Q: The target is a GTP-binding protein from Cytophagales: MKEKRKNLLKYAGEISSPVIKQDDIKKWESDAVKSVNDHFAQKFNEIKNEYSKLIDEFKWNDLVYKSNYSFKPIQGKTYHLYQKEDEKKSLFLSIIGPDEWDMLYIGSFNLMSNNKWEKIDE

The starting antibody Fv, with heavy (HC) and light (LC) chains each numbered sequentially, is: VH: QVQLQETGGGLVQPGGSMKISCVTSGFTLSKYAMSWVRQSPGKGLEWVAEIRRKYNDYTTYYAPSVKGRFTVSRDDSQNMVYLQMNNLRAEDTGIYYCAQGSSDSPAMEYWGQGTTVTVSS VL: DIVLTQTPLTLPVSPGQRATISCRASQSLGDRAPLLFNWYQQKPGQPPKLLVHAASTLASGVPARFSGSGSGTDFTLTIHPVEPEDFATYYCQQKHKGLWTFGGGTKLEIK

Predicted complex (target, then binder):
């Protein structure tokens, strides 16, 4: 049973540094906990952002691979994804750019060497 | 049924101005690019201007022979396409057709009957 | 600026024969050229009618005796067999860098 536990704070000079007042310890602890919480929040935001990017890459690859194309895409070449204005709203790839006709443009993509489609920013 | 009808042609003096119109029906104009094409006995068919659909910000293109003098425009709510022609020259004489861009390919699928513009002293 | 040169200017043929119309671009139109290349038919007093698009695809309602082909700078329209209703003027058309151009036309005449 630790009946003398309270007096250990008064012995701060015997175990470690000078005596620390209770208000000083609470202030330090509050600031330290906030700093640690900020660190973990930053790490979680970094992971969340990387996960969001991975999900976006998957969605684009799923869309492009499910689209209609009657040709074998060439690695390193740019292709454009469009939506038909029909009942099915079918997606298709073309080498015809968005400036050359008035199809509903979705995005442009490069086929990478690992067969991942990478979306090109406009 | 797609219908295109050009109006507003006539006689105009060199250096003059004229505005011609294309009345559309039987399709949703806002889904299509529209072009003006002219025809003369000496030059055959000549593309003049194109205006893209709203989805493409109504972007306009002009043949070099008319750029800076002609302005293509549209009013999708009224099913109208316009061509404002300024500083007209004798070589602008011809039949002016309004044409609807194809939904399947880069092509001009439907054409009006044309309106005649004559630039003469 | 792209110039399309059609040959011949006038093509006399008899019904039942083969007609071949050529269209040559003044410079290479690139890999996409066939997709941006069209043929039109025009009869007197009528507007042009889309006949072939994407170099080789027949427009709706166009009979199978019409065919188109080509790539690069050289494109052809073939009519076989020629029927009496096919006597008309034919125009090639292309799009390059946002600009449309037409060929000068070929008049198909009865021989």

All structures and outcomes here are computed predictions, not measurements.

What does HC Y55->V + HC S105->L + HC P106->H + LC L35->F do?

A: The modelled interface deteriorates sharply. In the parent sequence, HC Y55 rests against target L104 and Y105, HC P106 against target I96 and W101, and LC L35 against target I95 and I96. The variant has no reliable pose, so disrupted packing is only an inference.

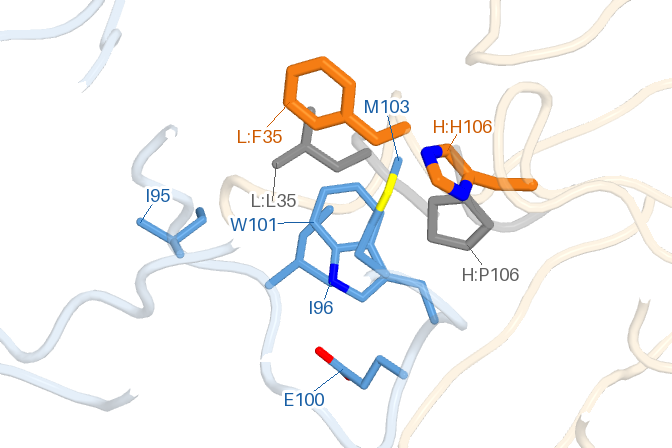
HC P106->H + LC L35->F near target I95, I96 and W101, with old side chains gray, new ones orange and target residues blue. Each close-up shows one of several predicted models, with close polar atoms joined by dashes; only those that persist from model to model count as bonds in the text.

Q: What about HC K31->L + LC L35->W?

A: The modelled interface deteriorates, leaving the new contacts uncertain. Leucine removes a positive charge beside target E85, and tryptophan may crowd target I95 and I96.

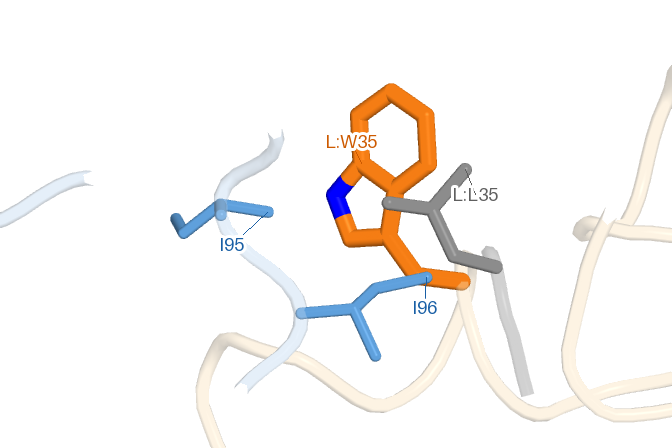
LC L35->W beside target I95 and I96.

Q: And HC R53->N + LC R32->W + LC L36->E?

A: A large deterioration follows, with no dependable pose. The two arginines form salt bridges to target E85 and E100 respectively. Both charges go, and LC E36 may also repel target E100.

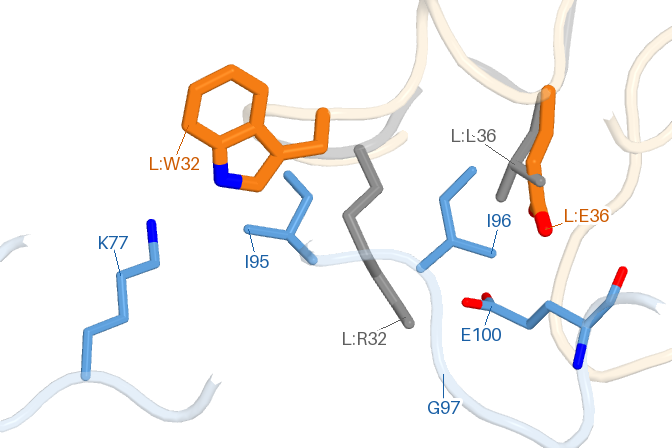
LC R32->W + LC L36->E overlaid on the parent pose, near target I95 and E100.

Q: How does HC Y32->F + HC R52->E + HC S103->G fare?

A: The modelled interface deteriorates severely. HC R52 pairs with target D99 and D102, whereas the other two positions only graze the target. Charge reversal is a plausible cause, though the variant cannot be placed reliably.

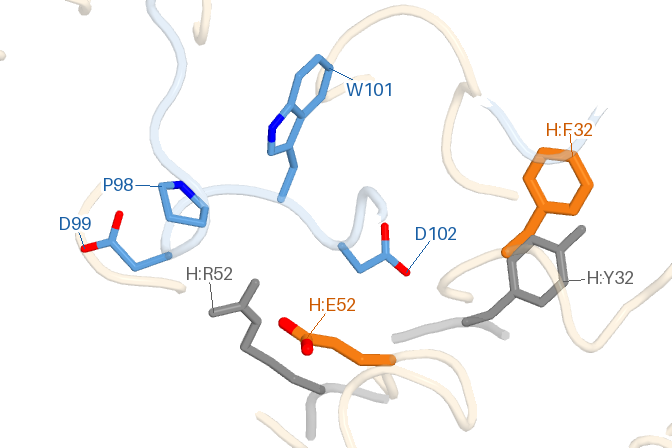
HC R52->E + HC Y32->F near target D99 and D102.

Q: What happens with HC S103->N + LC L35->A + LC L36->W?

A: This variant deteriorates greatly in the model, and its pose is unresolved. Alanine may fall short of target I95 and I96, while tryptophan may not fit where LC L36 meets target E100.

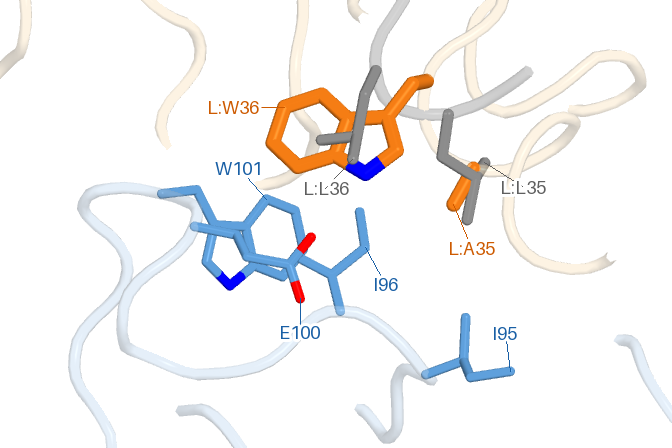
LC L36->W + LC L35->A near target I95, I96 and E100.

Q: And HC S103->R + HC D104->V + LC R32->A + LC L36->G?

A: The modelled interface deteriorates steeply. No trustworthy pose emerges, but the LC changes strip away side chains that give target E100 a salt bridge and a packing partner.

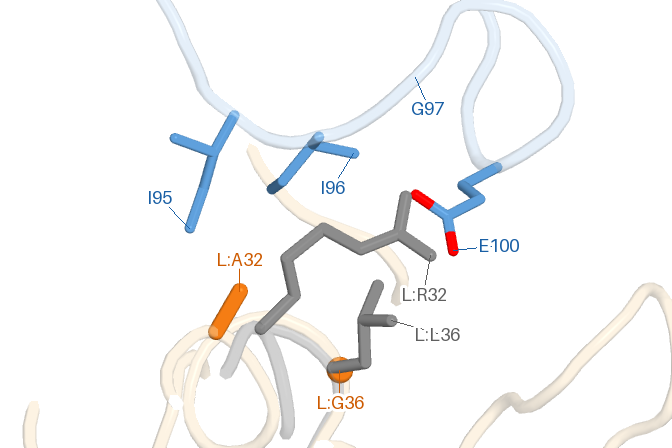
LC R32->A + LC L36->G overlaid on the parent pose, near target I95 and E100.

Q: What comes of HC S103->K + HC P106->R + LC L36->I?

A: It brings a large deterioration and no clear pose. A long, charged arginine may suit target I96 and W101 less well than the compact proline, which also stiffens its loop.

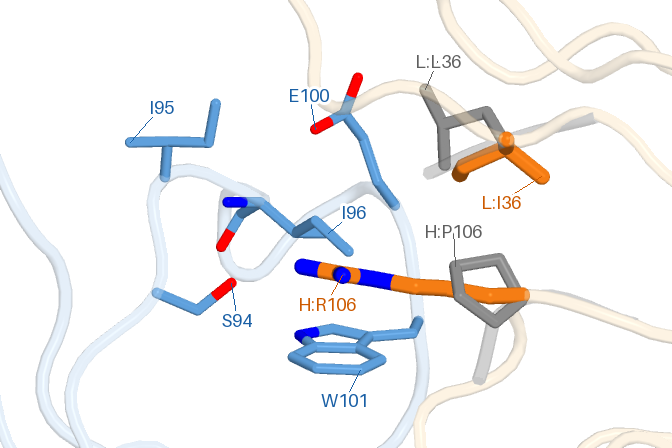
HC P106->R + LC L36->I overlaid on the parent pose, near target I96, E100 and W101.

Q: How about HC N56->R + HC P106->Y?

A: The modelled interface deteriorates. HC N56 hydrogen-bonds to target D102, and HC P106 sits against target I96 and W101. Both replacements are bulkier, but without a credible pose, crowding remains a guess.

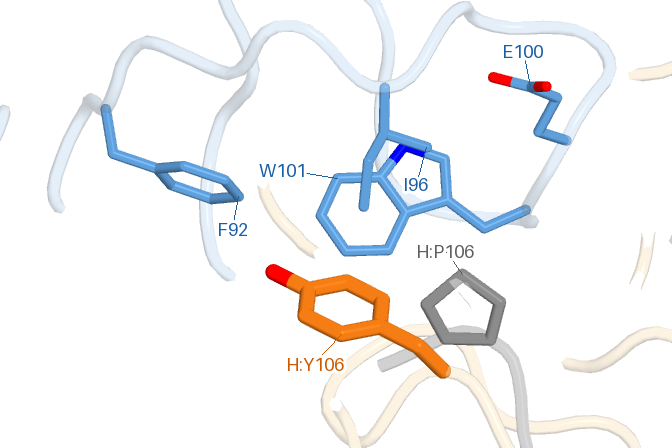
HC P106->Y overlaid on the parent pose, near target F92, I96 and W101.

Q: What does HC A33->K + HC N56->Y + LC G98->R do?

A: The modelled interface improves, and this becomes the parent sequence. LC R98 forms a salt bridge with target D99, where glycine has no lasting contact. HC Y56 trades the hydrogen bond to target D102 for one to the target M103 backbone, and lies against target P98 and D102. HC K33 also gives up a hydrogen bond to target D102, bonding instead to the target E100 backbone.

LC K95 gains a salt bridge to target E100, while LC D31 loses one to target K77. Added positive charge probably suits this acidic loop, but no single change can take the credit.

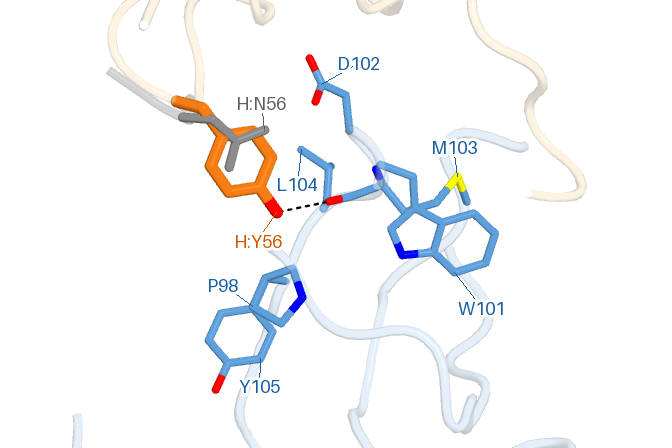
HC N56->Y near target P98, D102 and M103.

Q: And HC Y56->K + LC R32->D + LC R98->K?

A: The modelled interface deteriorates sharply. HC K56 hydrogen-bonds to the target P98 backbone but lacks the ring's packing. LC K98 still pairs with target D99, though HC R52 no longer does, and LC D32 only brushes the target. The lost packing and salt bridge may both matter.

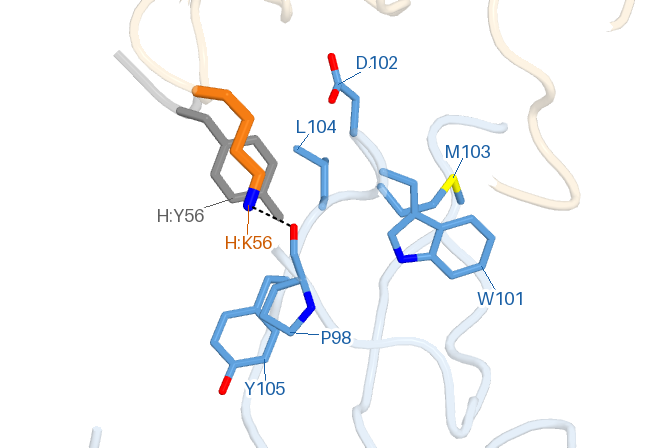
HC Y56->K near target P98, D102 and M103.

Q: What about HC R52->K + HC D104->S + LC R98->P?

A: Deterioration is severe, and the pose is uncertain. HC R52 reaches target D99 and D102 plus the backbone of target P98 and W101, a network that lysine's single amino group probably cannot span. Proline also removes the LC R98 charge facing target D99.

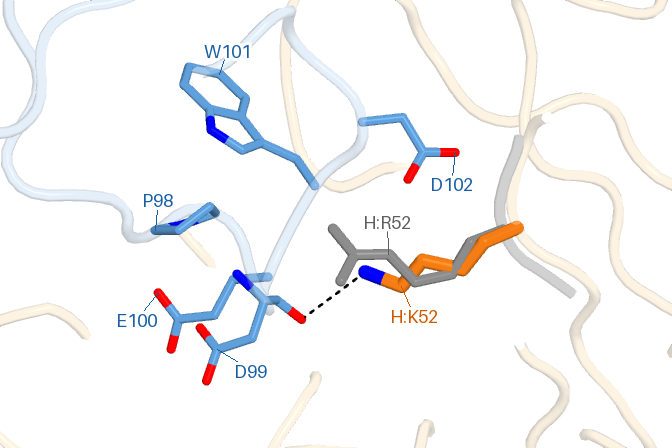
HC R52->K near target P98, D99, W101 and D102.

Q: How does HC Y55->G + HC Y56->W + HC P106->V turn out?

A: The modelled interface deteriorates greatly, with no settled pose. Glycine removes the ring lying on target L104, while the other changes may disturb packing around target P98 and I96.

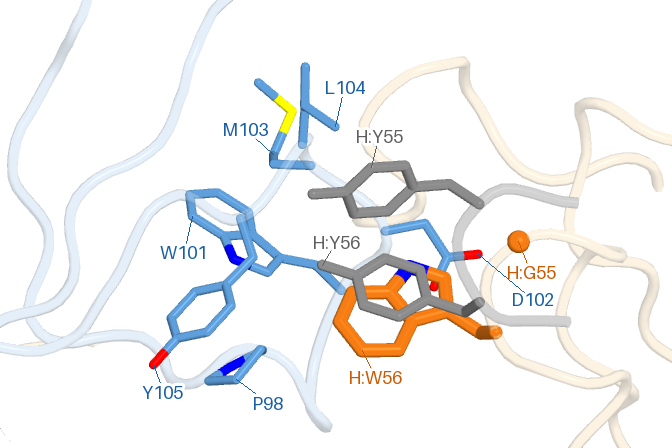
HC Y56->W + HC Y55->G near target P98, L104 and Y105.

Q: And HC S105->F + LC K95->R?

A: The modelled interface improves, so both changes enter the parent sequence. LC R95 keeps the salt bridge to target E100, packs against that residue and hydrogen-bonds to the target D99 backbone. HC F105, like the serine, only grazes target W101, and HC Y56 gains contact with target Y105. Arginine's broad charged group may explain the gain, though its effect is not isolated.

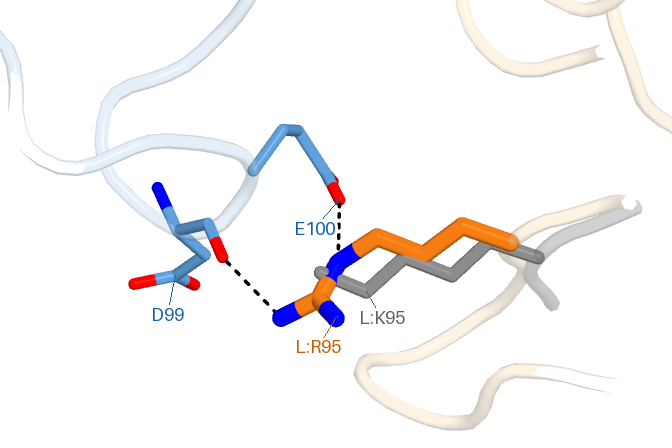
LC K95->R beside target D99 and E100.

Q: What happens with HC K33->D + HC Y56->L + LC L36->W + LC R95->K?

A: The modelled interface deteriorates heavily, and the new contacts cannot be assigned. Aspartate probably puts negative charge beside target D102, leucine removes the ring against target D102 and Y105, and both LC changes alter partners of target E100.

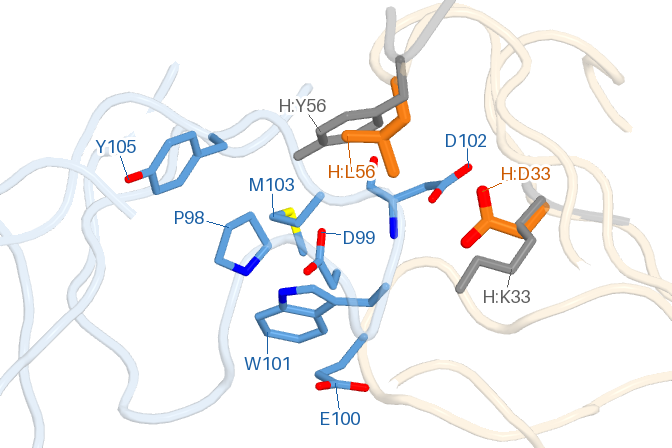
HC Y56->L + HC K33->D overlaid on the parent pose, near target E100, D102 and Y105.

Q: How about HC Y55->W + HC S103->Q + HC D104->E + LC R32->A?

A: This improves the modelled interface and becomes the parent sequence. HC W55 preserves the packing on target L104 and the bond to the target Y105 backbone. HC Q103 rests against target M103, which serine scarcely reaches, while HC E104 stays peripheral.

LC A32 loses contact with target I95, and LC L35 leaves target I95 and I96. Meanwhile HC F105 now meets target I96, and HC R53 meets target L104. The added HC packing may outweigh those LC losses.

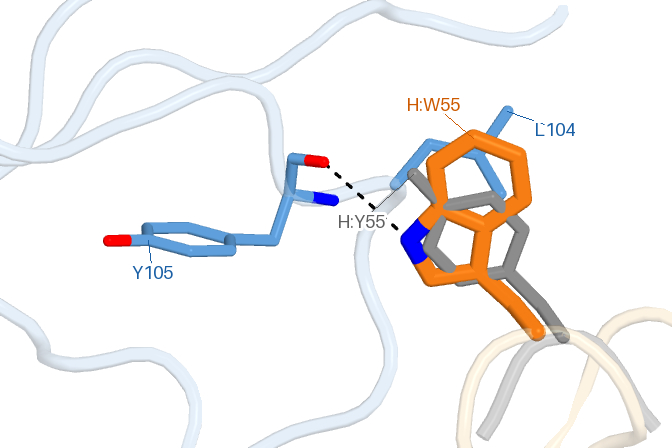
HC Y55->W beside target L104 and Y105.

Q: What does HC P106->T + LC R98->N do?

A: A large deterioration results. Threonine barely reaches the target, whereas proline nestles against target I96, E100 and W101. Neutral LC N98 touches target D99 but cannot form a salt bridge, and HC R52 loses its own bridge there. Either loss, packing or charge, could be responsible.

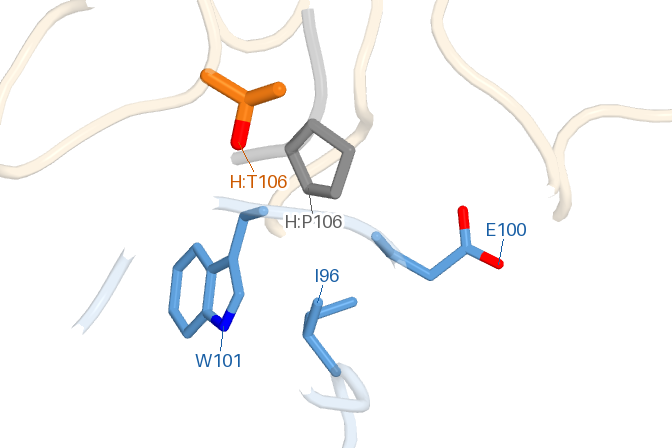
HC P106->T near target I96, E100 and W101.

Q: And HC K33->A + LC A33->G + LC R95->K + LC R98->G?

A: The modelled interface deteriorates, so the parent sequence stands. Three changes restore starting residues, which make hydrogen bonds involving backbone atoms, but the LC salt bridges to target D99 and E100 disappear. LC G33 loses only a faint contact with target I95. This supports, without proving, the value of those bridges.

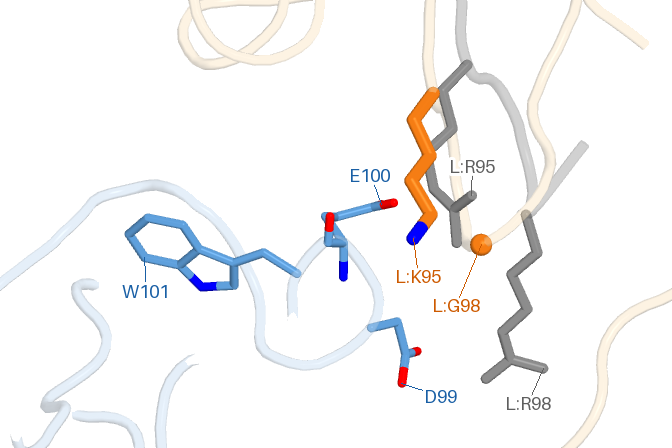
LC R95->K + LC R98->G near target D99, E100 and W101.

Q: Which design comes out best?

A: The best carries HC A33->K + HC Y55->W + HC N56->Y + HC S103->Q + HC D104->E + HC S105->F + LC R32->A + LC K95->R + LC G98->R. Its modelled interface improves greatly on the start and is predicted with moderate confidence. Its sequence is: VH: QVQLQETGGGLVQPGGSMKISCVTSGFTLSKYKMSWVRQSPGKGLEWVAEIRRKWYDYTTYYAPSVKGRFTVSRDDSQNMVYLQMNNLRAEDTGIYYCAQGSQEFPAMEYWGQGTTVTVSS VL: DIVLTQTPLTLPVSPGQRATISCRASQSLGDAAPLLFNWYQQKPGQPPKLLVHAASTLASGVPARFSGSGSGTDFTLTIHPVEPEDFATYYCQQRHKRLWTFGGGTKLEIK

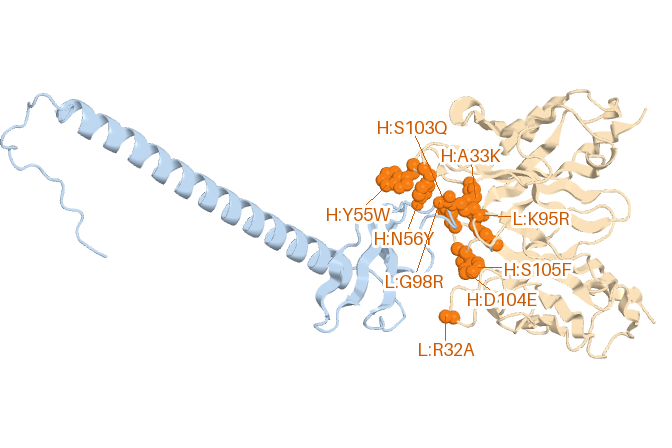
The whole final complex, with the target pale blue, the binder pale orange and side chains that differ from the start as orange spheres.

Q: What does this target want from a binder?

A: The predictions favor positive, hydrogen-bonding side chains around the target's acidic loop at D99, E100 and D102: HC R52, HC K33, LC R95 and LC R98. HC R53 adds a salt bridge to target E85.

Around that core, they favor aromatics at HC 55 and 56 against target L104 and Y105, and HC Q103 against target M103. HC F105 and the compact HC P106 cover target I96, and LC L36 rests on target E100.

They disfavor variants that put acids beside the acidic loop, swap its arginine partners for lysine, strip away the aromatic rings, or replace HC P106 or LC L36. Because every variant combines changes, each preference at a single position remains an inference.